# Mutating a minibinder against a NUDIX domain-containing protein

The target was a NUDIX domain-containing protein.

Target sequence: MPQRSAGILLYRRSGSTVEVLLVHPGGPFWAKKDDGAWSIPKGTYKADEDPLAAAKREFTEETGADLATVMKGAPMVLGSFRQSPAKIVDVWAVEGAFDPAALTSNTFTMQWPPRSGRTIEAPEVDRAQWFTPEQAARKILKGQRPVVEALLRLLC

Starting binder sequence: DDDDDDDDDDYDQMMSLVAEIDEEFEQVEQSPSGGESRREDMKRLAKIARLLEKLAQLFMESDLSRSQRQQVLMLMLFFTEDYQRILRRRRRQ

Co-folded model of the target and the binder:
């Protein structure tokens, strides 16, 4: 059965253009990866959890910001997107503002180097950035490209 | 008492596979185009596929924490997309 996740596509208007907020995963395996490595803020949720509530919770865990304080309007359903045979992501579009320099993220521990016995602490998200749709198409995980495309159709 | 600590050995084994896969991808991406290099690249792609299958098997058999599971799954998705991109590029050549 596919794993269910929920996520937020935060967007803003910049003059006559639109930008979307993406996040980059932390840790040493992701440090050298850029194109195709970025994602919307998202995470898995329990079967009894409301998907929008989960999306808001994961946004805070990954960015440090309460969505209610950064949004400029109500979340709009963007859809359900199959990221892989094993994973579906329910996505809401939210207009709002966020300063990437204010990013704070939950951390996790891992052994590094592999099998060394040494442990490091790494952030789940190490960067956030606003991208134009063209930039986002290059940066975002390929399975999430339809999310950006859906936003453009919604706003057109 | 810490069941999550016992699962860290499985996670560490998976991260070792991830490192090996990552190194193999780096070699393919740095490979010059042409003849013998192309055959060598196809051998590396076959190794990557085998390593990804092993990683997927360990992932399905292991009891990982939520954070560990998300990390491994995201890496598997990234590697699978890269593998298919490179394979399609090779087929067009």
């Amino acid at each position: 059965m596919p794993q269910r996740s929920a996520g937020i596509l935060l967007y803003r208007r910049s003059g006559s253009t639109v930008e979307v907020l993406l996040v980059h995963p932390g840790g040493p395996f992701w440090a050298k990866k850029d194109d195709g490595a970025w994602s919307i803020p998202k995470g898995t949720y329990k079967a009894d959890e409301d998907p929008l509530a989960a999306a808001k919770r994961e946004f805070t865990e990954e960015t440090g910001a309460d969505l209610a304080t950064v949004m400029k309007g109500a979340p709009m359903v963007l859809g359900s997107f199959r990221q892989s045979p094993a994973k579906i992501v329910d996505v809401w579009a939210v207009e709002g503002a966020f300063d990437p320099a204010a990013l704070t993220s939950n951390t996790f521990t891992m052994q590094w180097p592999p099998r060394s016995g040494r442990t490091i602490e790494a952030p789940e998200v190490d960067r956030a950035q606003w991208f134009t749709p063209e930039q986002a198409a290059r940066k975002i995980l390929k399975g999430q490209r339809p999310v950006v495309e859906a936003l453009l159709r919604l706003l057109c | 008492d810490d069941d999550d600590d016992d699962d860290d050995d499985d996670y560490d084994q998976m991260m070792s596979l991830v490192a090996e896969i990552d190194e193999e991808f780096e070699q393919v991406e740095q490979s010059p185009s042409g003849g013998e290099s192309r055959r060598e690249d196809m051998k590396r792609l076959a190794k990557i596929a085998r390593l990804l299958e092993k990683l997927a098997q360990l992932f399905m058999e292991s009891d990982l924490s939520r954070s560990q599971r998300q990390q491994v799954l995201m890496l598997m998705l990234f590697f699978t997309e890269d593998y298919q991109r490179i394979l399609r590029r090779r087929r067009r050549q």

All structures and effects on binding here are a prediction model's presumably reasonable guesses, and none was measured.

## 1. M15→V and E81→D

The first mutant combined M15→V in binder helix 1 with E81→D in helix 3. Neither old residue had assignable contacts, because the starting design could not be placed reliably on the target. The pair was predicted to weaken binding. The mutant's placement was also uncertain, leaving no structural explanation, and the starting design remained the parent for further mutations.

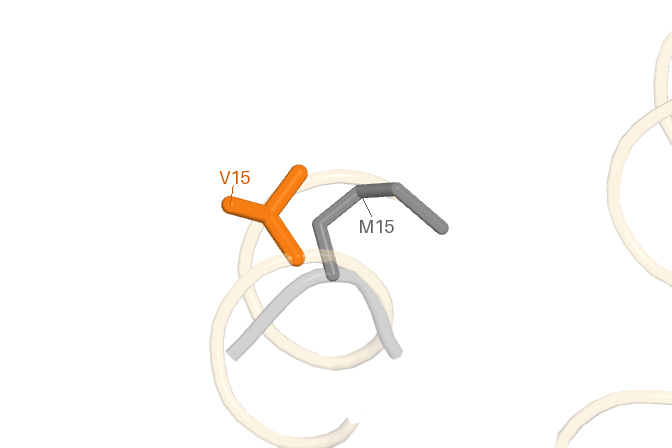
M15→V with the old binder laid onto the new pose, old side chain gray and new orange; target residues, blue in close-ups, are too distant to appear. Each close-up shows one of several predicted models, with close polar atoms joined by dashes; the description keeps to bonds found in a majority of the models.

## 2. V18→A and Q70→P

V18→A trimmed a side chain in binder helix 1 and Q70→P put proline into helix 3, both at positions without known partners. This mutant was predicted to diminish binding. It found no dependable binding mode either. Proline lacks the backbone NH used in helical hydrogen bonding, which is a possible but untested cause.

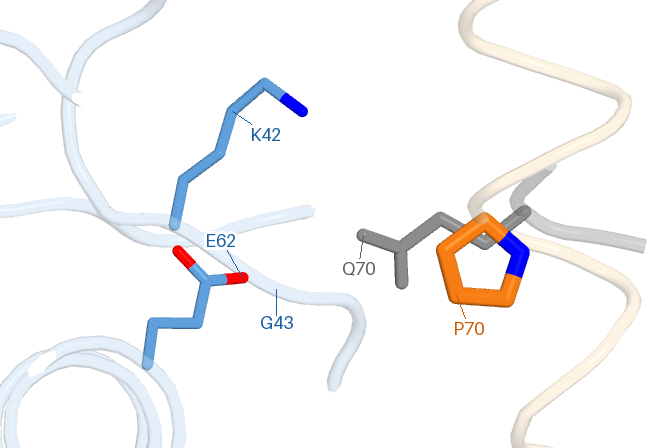
Q70→P with target residues K42, G43 and E62.

## 3. D12→E and S16→H

In binder helix 1, D12→E lengthened an acid and S16→H replaced a small hydroxyl side chain with a ring. What the old residues touched was undetermined. Weaker binding was predicted, and with neither design convincingly docked, contacts could not say why.

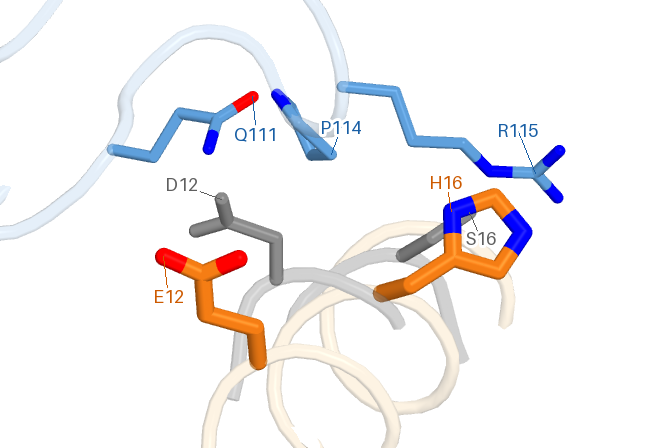
D12→E and S16→H with target residues Q111, P114 and R115.

## 4. M74→H and E81→D

M74→H was paired with E81→D in helix 3 of the still unplaced starting design. Together they were predicted to boost binding greatly, and the mutant became the parent.

A well-defined complex emerged. Binder H74 lay against target P25, W30 and L141 and hydrogen-bonded to the backbone of A37. Binder D81 rested on target K142 and hydrogen-bonded to its backbone. Histidine plausibly suited a hydrophobic site with a polar backbone group to satisfy. E81→D had not sufficed alongside M15→V, but could still have contributed here.

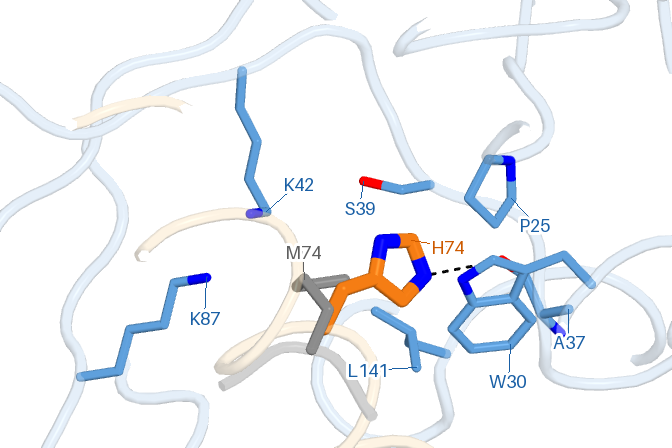
M74→H with target residues including P25, W30, A37 and L141.

## 5. D12→N and H74→F

D12→N neutralized a binder residue that touched target Q111 and R115 and hydrogen-bonded to the R115 backbone. H74→F replaced the ring bonded to target A37. The combination was predicted to weaken binding sharply.

Binder N12 retained only target Q111. Binder F74 still met target P25, W30 and L141 and also lay against A37 and S39, but made no hydrogen bond. Similar shape apparently could not make up for the lost bonds to the target backbone.

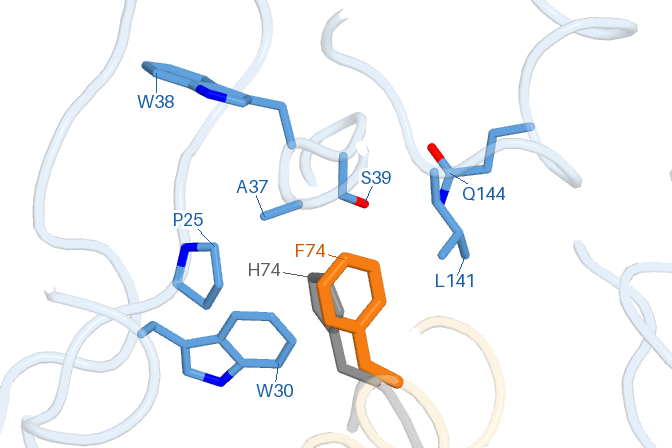
H74→F with target residues including P25, W30, A37, S39 and L141.

## 6. Q70→R and F78→Y

Q70→R put a positive charge where the binder had hydrogen-bonded to the backbone of target T44. F78→Y added a hydroxyl to a ring lying against target W30, K33, G36 and A37. These mutations were predicted to strengthen binding, and both were carried forward.

Binder R70 formed salt bridges with target E58, E61, E62 and E124, while Y78 kept the phenylalanine's partners. Binder S67 also gained contact with target F108. Matching the acidic cluster with arginine seemed the likeliest benefit, although neither mutation was tested alone.

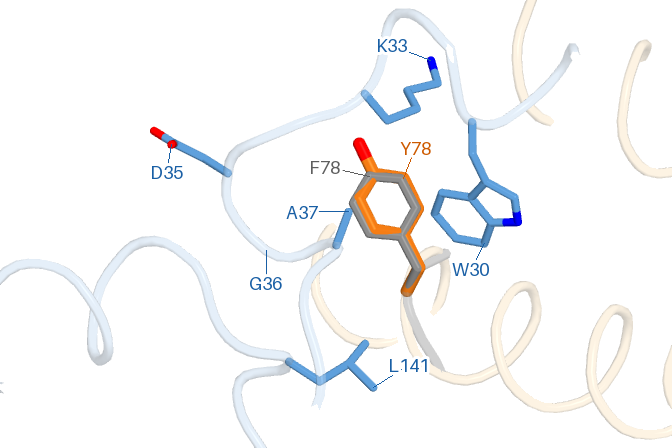
F78→Y with target residues including W30, K33, G36 and A37.

## 7. D12→M and H74→L

D12→M and H74→L made two polar binder positions hydrophobic. The aspartate had touched target Q111, P114 and R115, the histidine had touched P25, W30 and L141, and each had bonded to the target backbone. Binding was predicted to diminish steeply.

Binder M12 reached only target Q111, and binder L74 only target P25 and W30. Target F29 gained binder M15 as a neighbor but lost D22 and F79. As in mutant 5, the missing backbone hydrogen bonds offered a likely explanation.

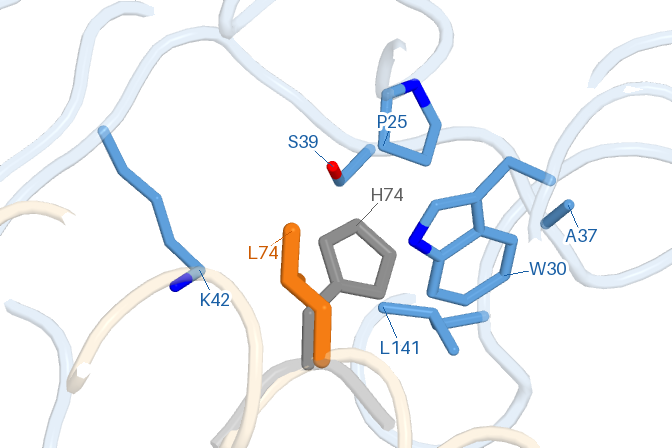
H74→L with target residues including P25, W30, A37 and L141.

## 8. D12→F and D22→P

D12→F placed an aromatic ring where the binder had bonded to the backbone of target R115. D22→P replaced an acid that touched target F29 and formed a salt bridge with K33. The prediction was much weaker binding. The binder could no longer be placed with confidence, perhaps because both acids were lost while proline disturbed helix 1.

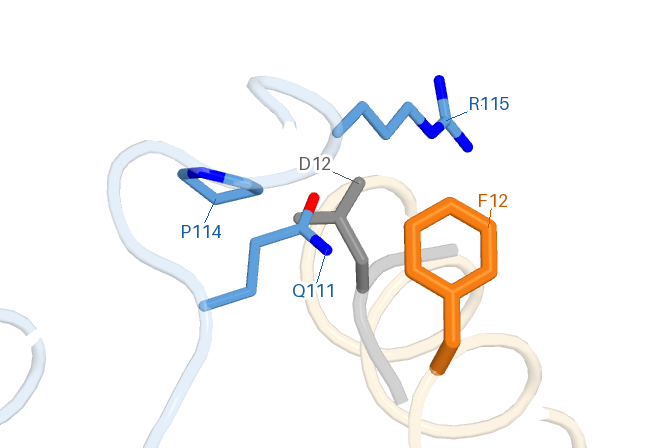
D12→F with target residues Q111, P114 and R115.

## 9. L77→D and Q84→R

In binder helix 3, L77→D put an acid in place of a leucine lying against target Q83 and L141. Q84→R changed a residue with no consistent partner. This pair was predicted to boost binding, making the mutant the new parent.

Binder D77 kept contact with target L141, hydrogen-bonded to Q83 and formed a salt bridge with K87. Binder R84 only grazed target P85. The contacts suggested that aspartate used polar partners that leucine could not, though a contribution from the arginine was not excluded.

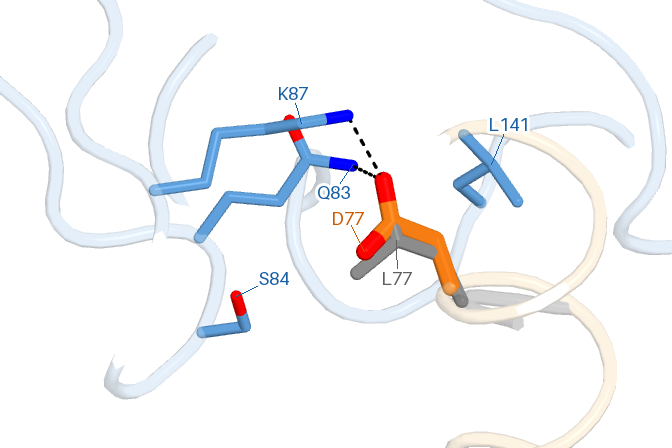
L77→D with target residues Q83, S84, K87 and L141.

## 10. S67→D and L73→Y

S67→D charged a binder serine that touched target F108 and hydrogen-bonded to E124. L73→Y enlarged the residue beside target Q3. The mutations were predicted to diminish binding severely.

Binder Y73 hydrogen-bonded to target Q3 and reached T44 and K87, but binder D67 sat close to the similarly charged target E124. Binder Q71 also lost its hydrogen bonds to target W30 and the G26 backbone. Charge repulsion, or a shift caused by the larger ring, may have outweighed the added contacts.

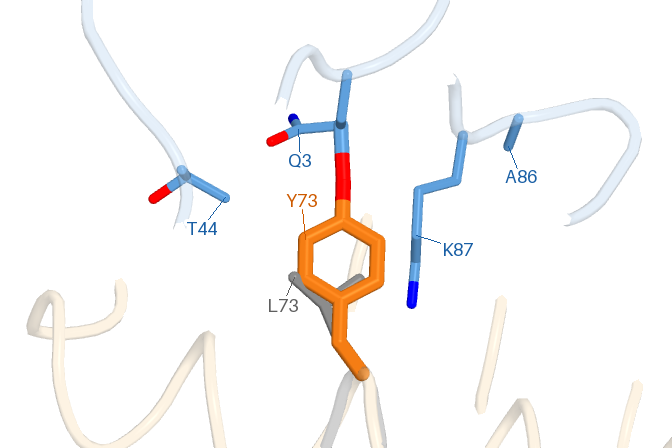
L73→Y with target residues Q3, T44, A86 and K87.

## 11. R66→K and R70→K

R66→K and R70→K both preserved positive charge. Binder R66 had paired with target E58 and E61 while lying near the positive R57, and binder R70 had bridged target E58, E61, E62 and E124. Predicted binding was essentially unchanged, and the parent was kept.

Binder K66 had the same partners, K70 lost the bridge to target E61, and binder R85 came near the like charge of target K142. The acidic cluster seemed to need positive charge more than arginine's particular shape.

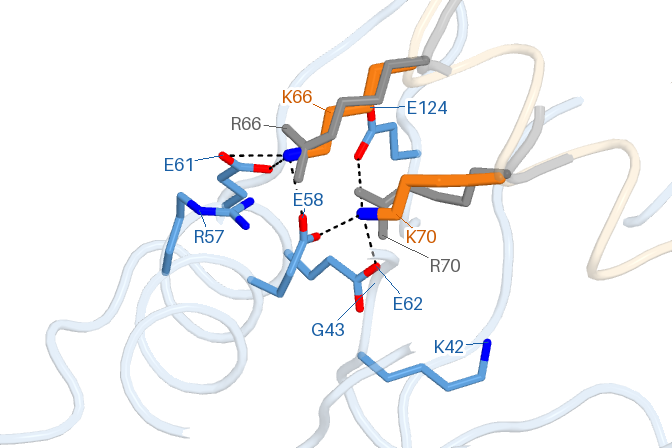
R66→K and R70→K with target residues including R57, E58, E61, E62 and E124.

## 12. D12→E and R69→K

D12→E added a methylene to the binder acid nestled against target Q111, P114 and R115. R69→K altered a residue that merely brushed target Q3. The mutant was predicted to weaken binding.

Binder K69 remained peripheral. Binder E12 bonded to the backbone of target Q111 instead of R115 and left P114. Elsewhere, binder M15 lost target M110 and P114, and binder S67 lost target F108. This target loop probably favored aspartate's shorter reach, since keeping the charge did not preserve the contacts.

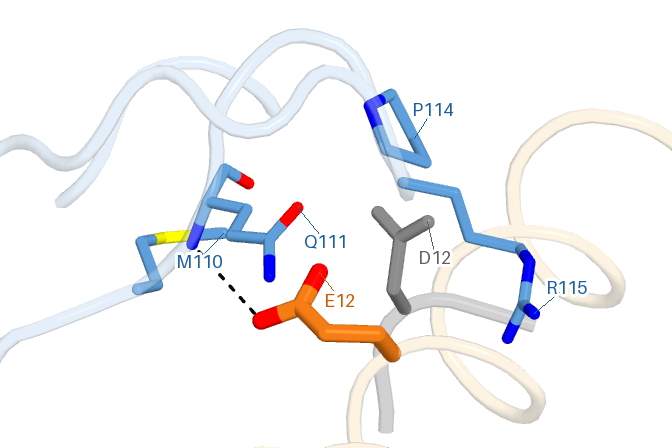
D12→E with target residues M110, Q111, P114 and R115.

## 13. Y78→I and D81→W

Y78→I removed the binder ring resting on target W30, G36 and A37, and D81→W replaced the acid bonded to the backbone of target K142. Binding was predicted to weaken greatly.

The binder adopted a different pose, with its I78 on target P114 and its W81 on target W112, P113 and P114. Losing both original side chains presumably undermined the parent's arrangement, and the new hydrophobic contacts did not compensate.

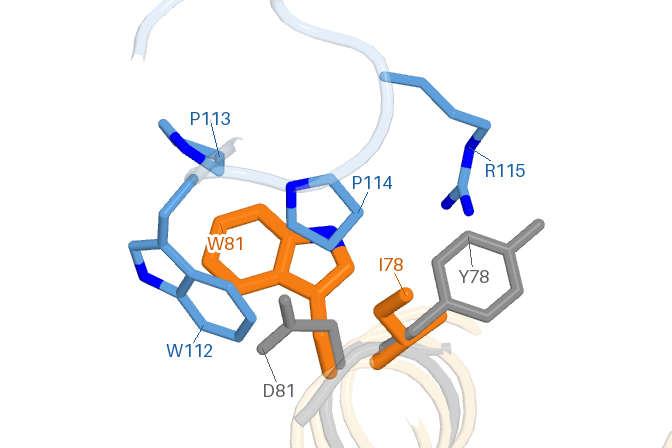
Y78→I and D81→W with target W112, P113, P114 and R115, the old binder laid onto the new pose.

## 14. D12→N and F79→K

D12→N removed the charge from the binder residue bonded to the target R115 backbone, while F79→K replaced a ring touching target F29. The two were predicted to diminish binding drastically. No reliable complex remained to inspect. Lysine would be a poor partner for an aromatic surface, but N12 had also been part of the large predicted loss in mutant 5, so either could have been responsible.

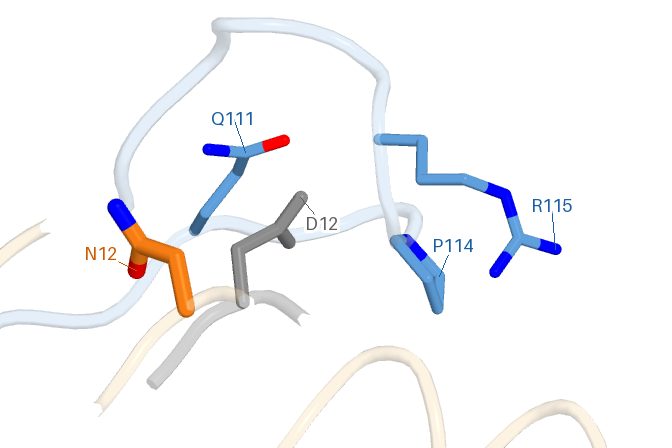
D12→N with target residues Q111, P114 and R115.

## 15. D12→N and Y78→L

Here D12→N, beside target Q111, P114 and R115, accompanied Y78→L, where the binder ring had covered target W30, G36 and A37. Far weaker binding was predicted, and the binder's position became uncertain. Leucine may have been unable to reproduce the ring's flat contact, although its effect could not be separated from that of the asparagine.

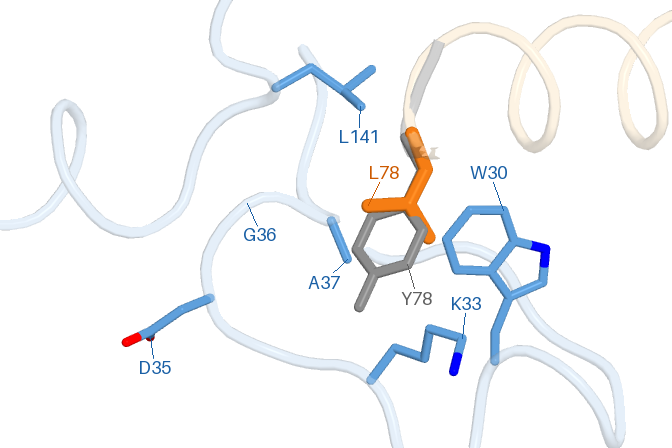
Y78→L with target residues including W30, K33, G36 and A37.

## 16. L73→W and D77→K

L73→W added bulk next to target Q3. D77→K reversed the charge of the binder residue engaging target Q83, K87 and L141. This combination was predicted to weaken binding by a wide margin.

Binder W73 lay against target Q83 and K87, while binder K77 only skimmed target Q83, S84 and L141, without the hydrogen bond or salt bridge. Binder M15 and A19 replaced D22 against target F29, M15 left target M110, and binder S67 lost its packing against target E124. Lysine probably suited the positive target K87 poorly, and tryptophan may have crowded the same site.

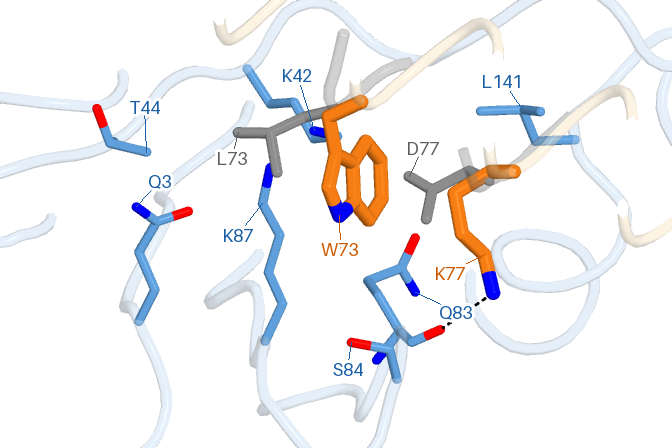
L73→W and D77→K with target residues including Q3, Q83, K87 and L141.

## 17. S16→W and Y78→E

S16→W enlarged a binder residue in faint contact with target P114 and R115. Y78→E substituted an acid for the ring on target W30, G36 and A37. The mutations were predicted to diminish binding heavily, and no trustworthy pose survived. Every mutant lacking an aromatic residue at binder position 78 had lost the parent's pose, suggesting that the ring mattered, though each carried a second mutation.

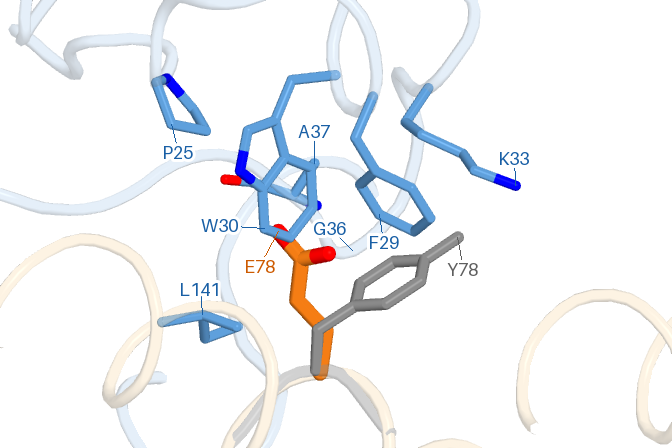
Y78→E with target residues including W30, K33, G36 and A37, the mutant laid onto the parent's pose.

## 18. S16→T and D77→H

S16→T added a methyl group at the fringe of target P114 and R115. D77→H replaced the binder acid that bonded to target Q83 and paired with K87. Binding was predicted to weaken.

Binder T16 gained a hydrogen bond to target R115. Binder H77 touched target Q83, K87 and L141 but made neither the hydrogen bond nor the salt bridge. Together with the leucine and lysine versions, this suggested that the site favored a carboxylate over simple packing.

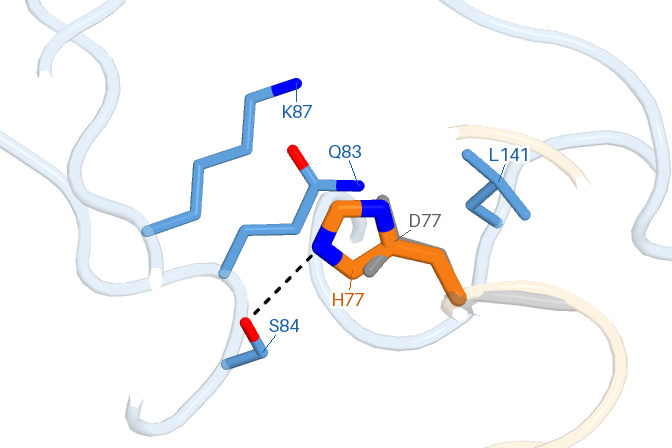
D77→H with target residues Q83, S84, K87 and L141.

## The final design

Mutant 9 was the best design overall. It carried Q70→R, M74→H, L77→D, F78→Y, E81→D and Q84→R, which together were predicted to strengthen binding greatly over the start and gave a confidently modelled interface.

Final binder sequence: DDDDDDDDDDYDQMMSLVAEIDEEFEQVEQSPSGGESRREDMKRLAKIARLLEKLAQLFMESDLSRSQRRQVLHLMDYFTDDYRRILRRRRRQ

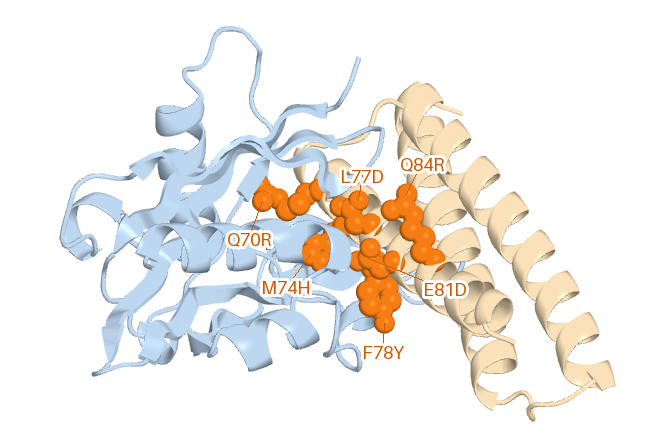
The final complex, with the target pale blue, the binder pale orange and side chains that differ from the start as orange spheres.

## What this target wants from a binder

The predictions favored an interface carried mainly by binder helix 3, with charges matched to the local surface. Because mutations came in pairs, preferences at single positions remain inferences. Binder positions 66 and 70 suited arginine or lysine facing the target's E58, E61, E62 and E124 cluster, with a neutral serine at binder position 67. Aspartate suited binder position 77, facing target Q83 and K87, and position 81, facing target K142.

Around target W30, the predictions favored rings: histidine at binder position 74, which both packed and hydrogen-bonded to the target A37 backbone, and tyrosine or phenylalanine at 78. Binder Q71 added hydrogen bonds to target G26 and W30, while binder V18, L75 and F79 gave target F29 hydrophobic neighbors. From helix 1, binder D12 held the target R115 backbone, binder Y11 and M15 covered target M110, and binder D22 paired with target K33.

The predictions argued against replacing binder D12, even with asparagine or glutamate, and against a purely hydrophobic residue at 74, a nonaromatic one at 78 or proline in the interface helices. They also disfavored an acid beside target E124 and lysine facing target K87 or F29. Extra contacts from bulky side chains did not rescue mutants that gave up well-placed hydrogen bonds or salt bridges.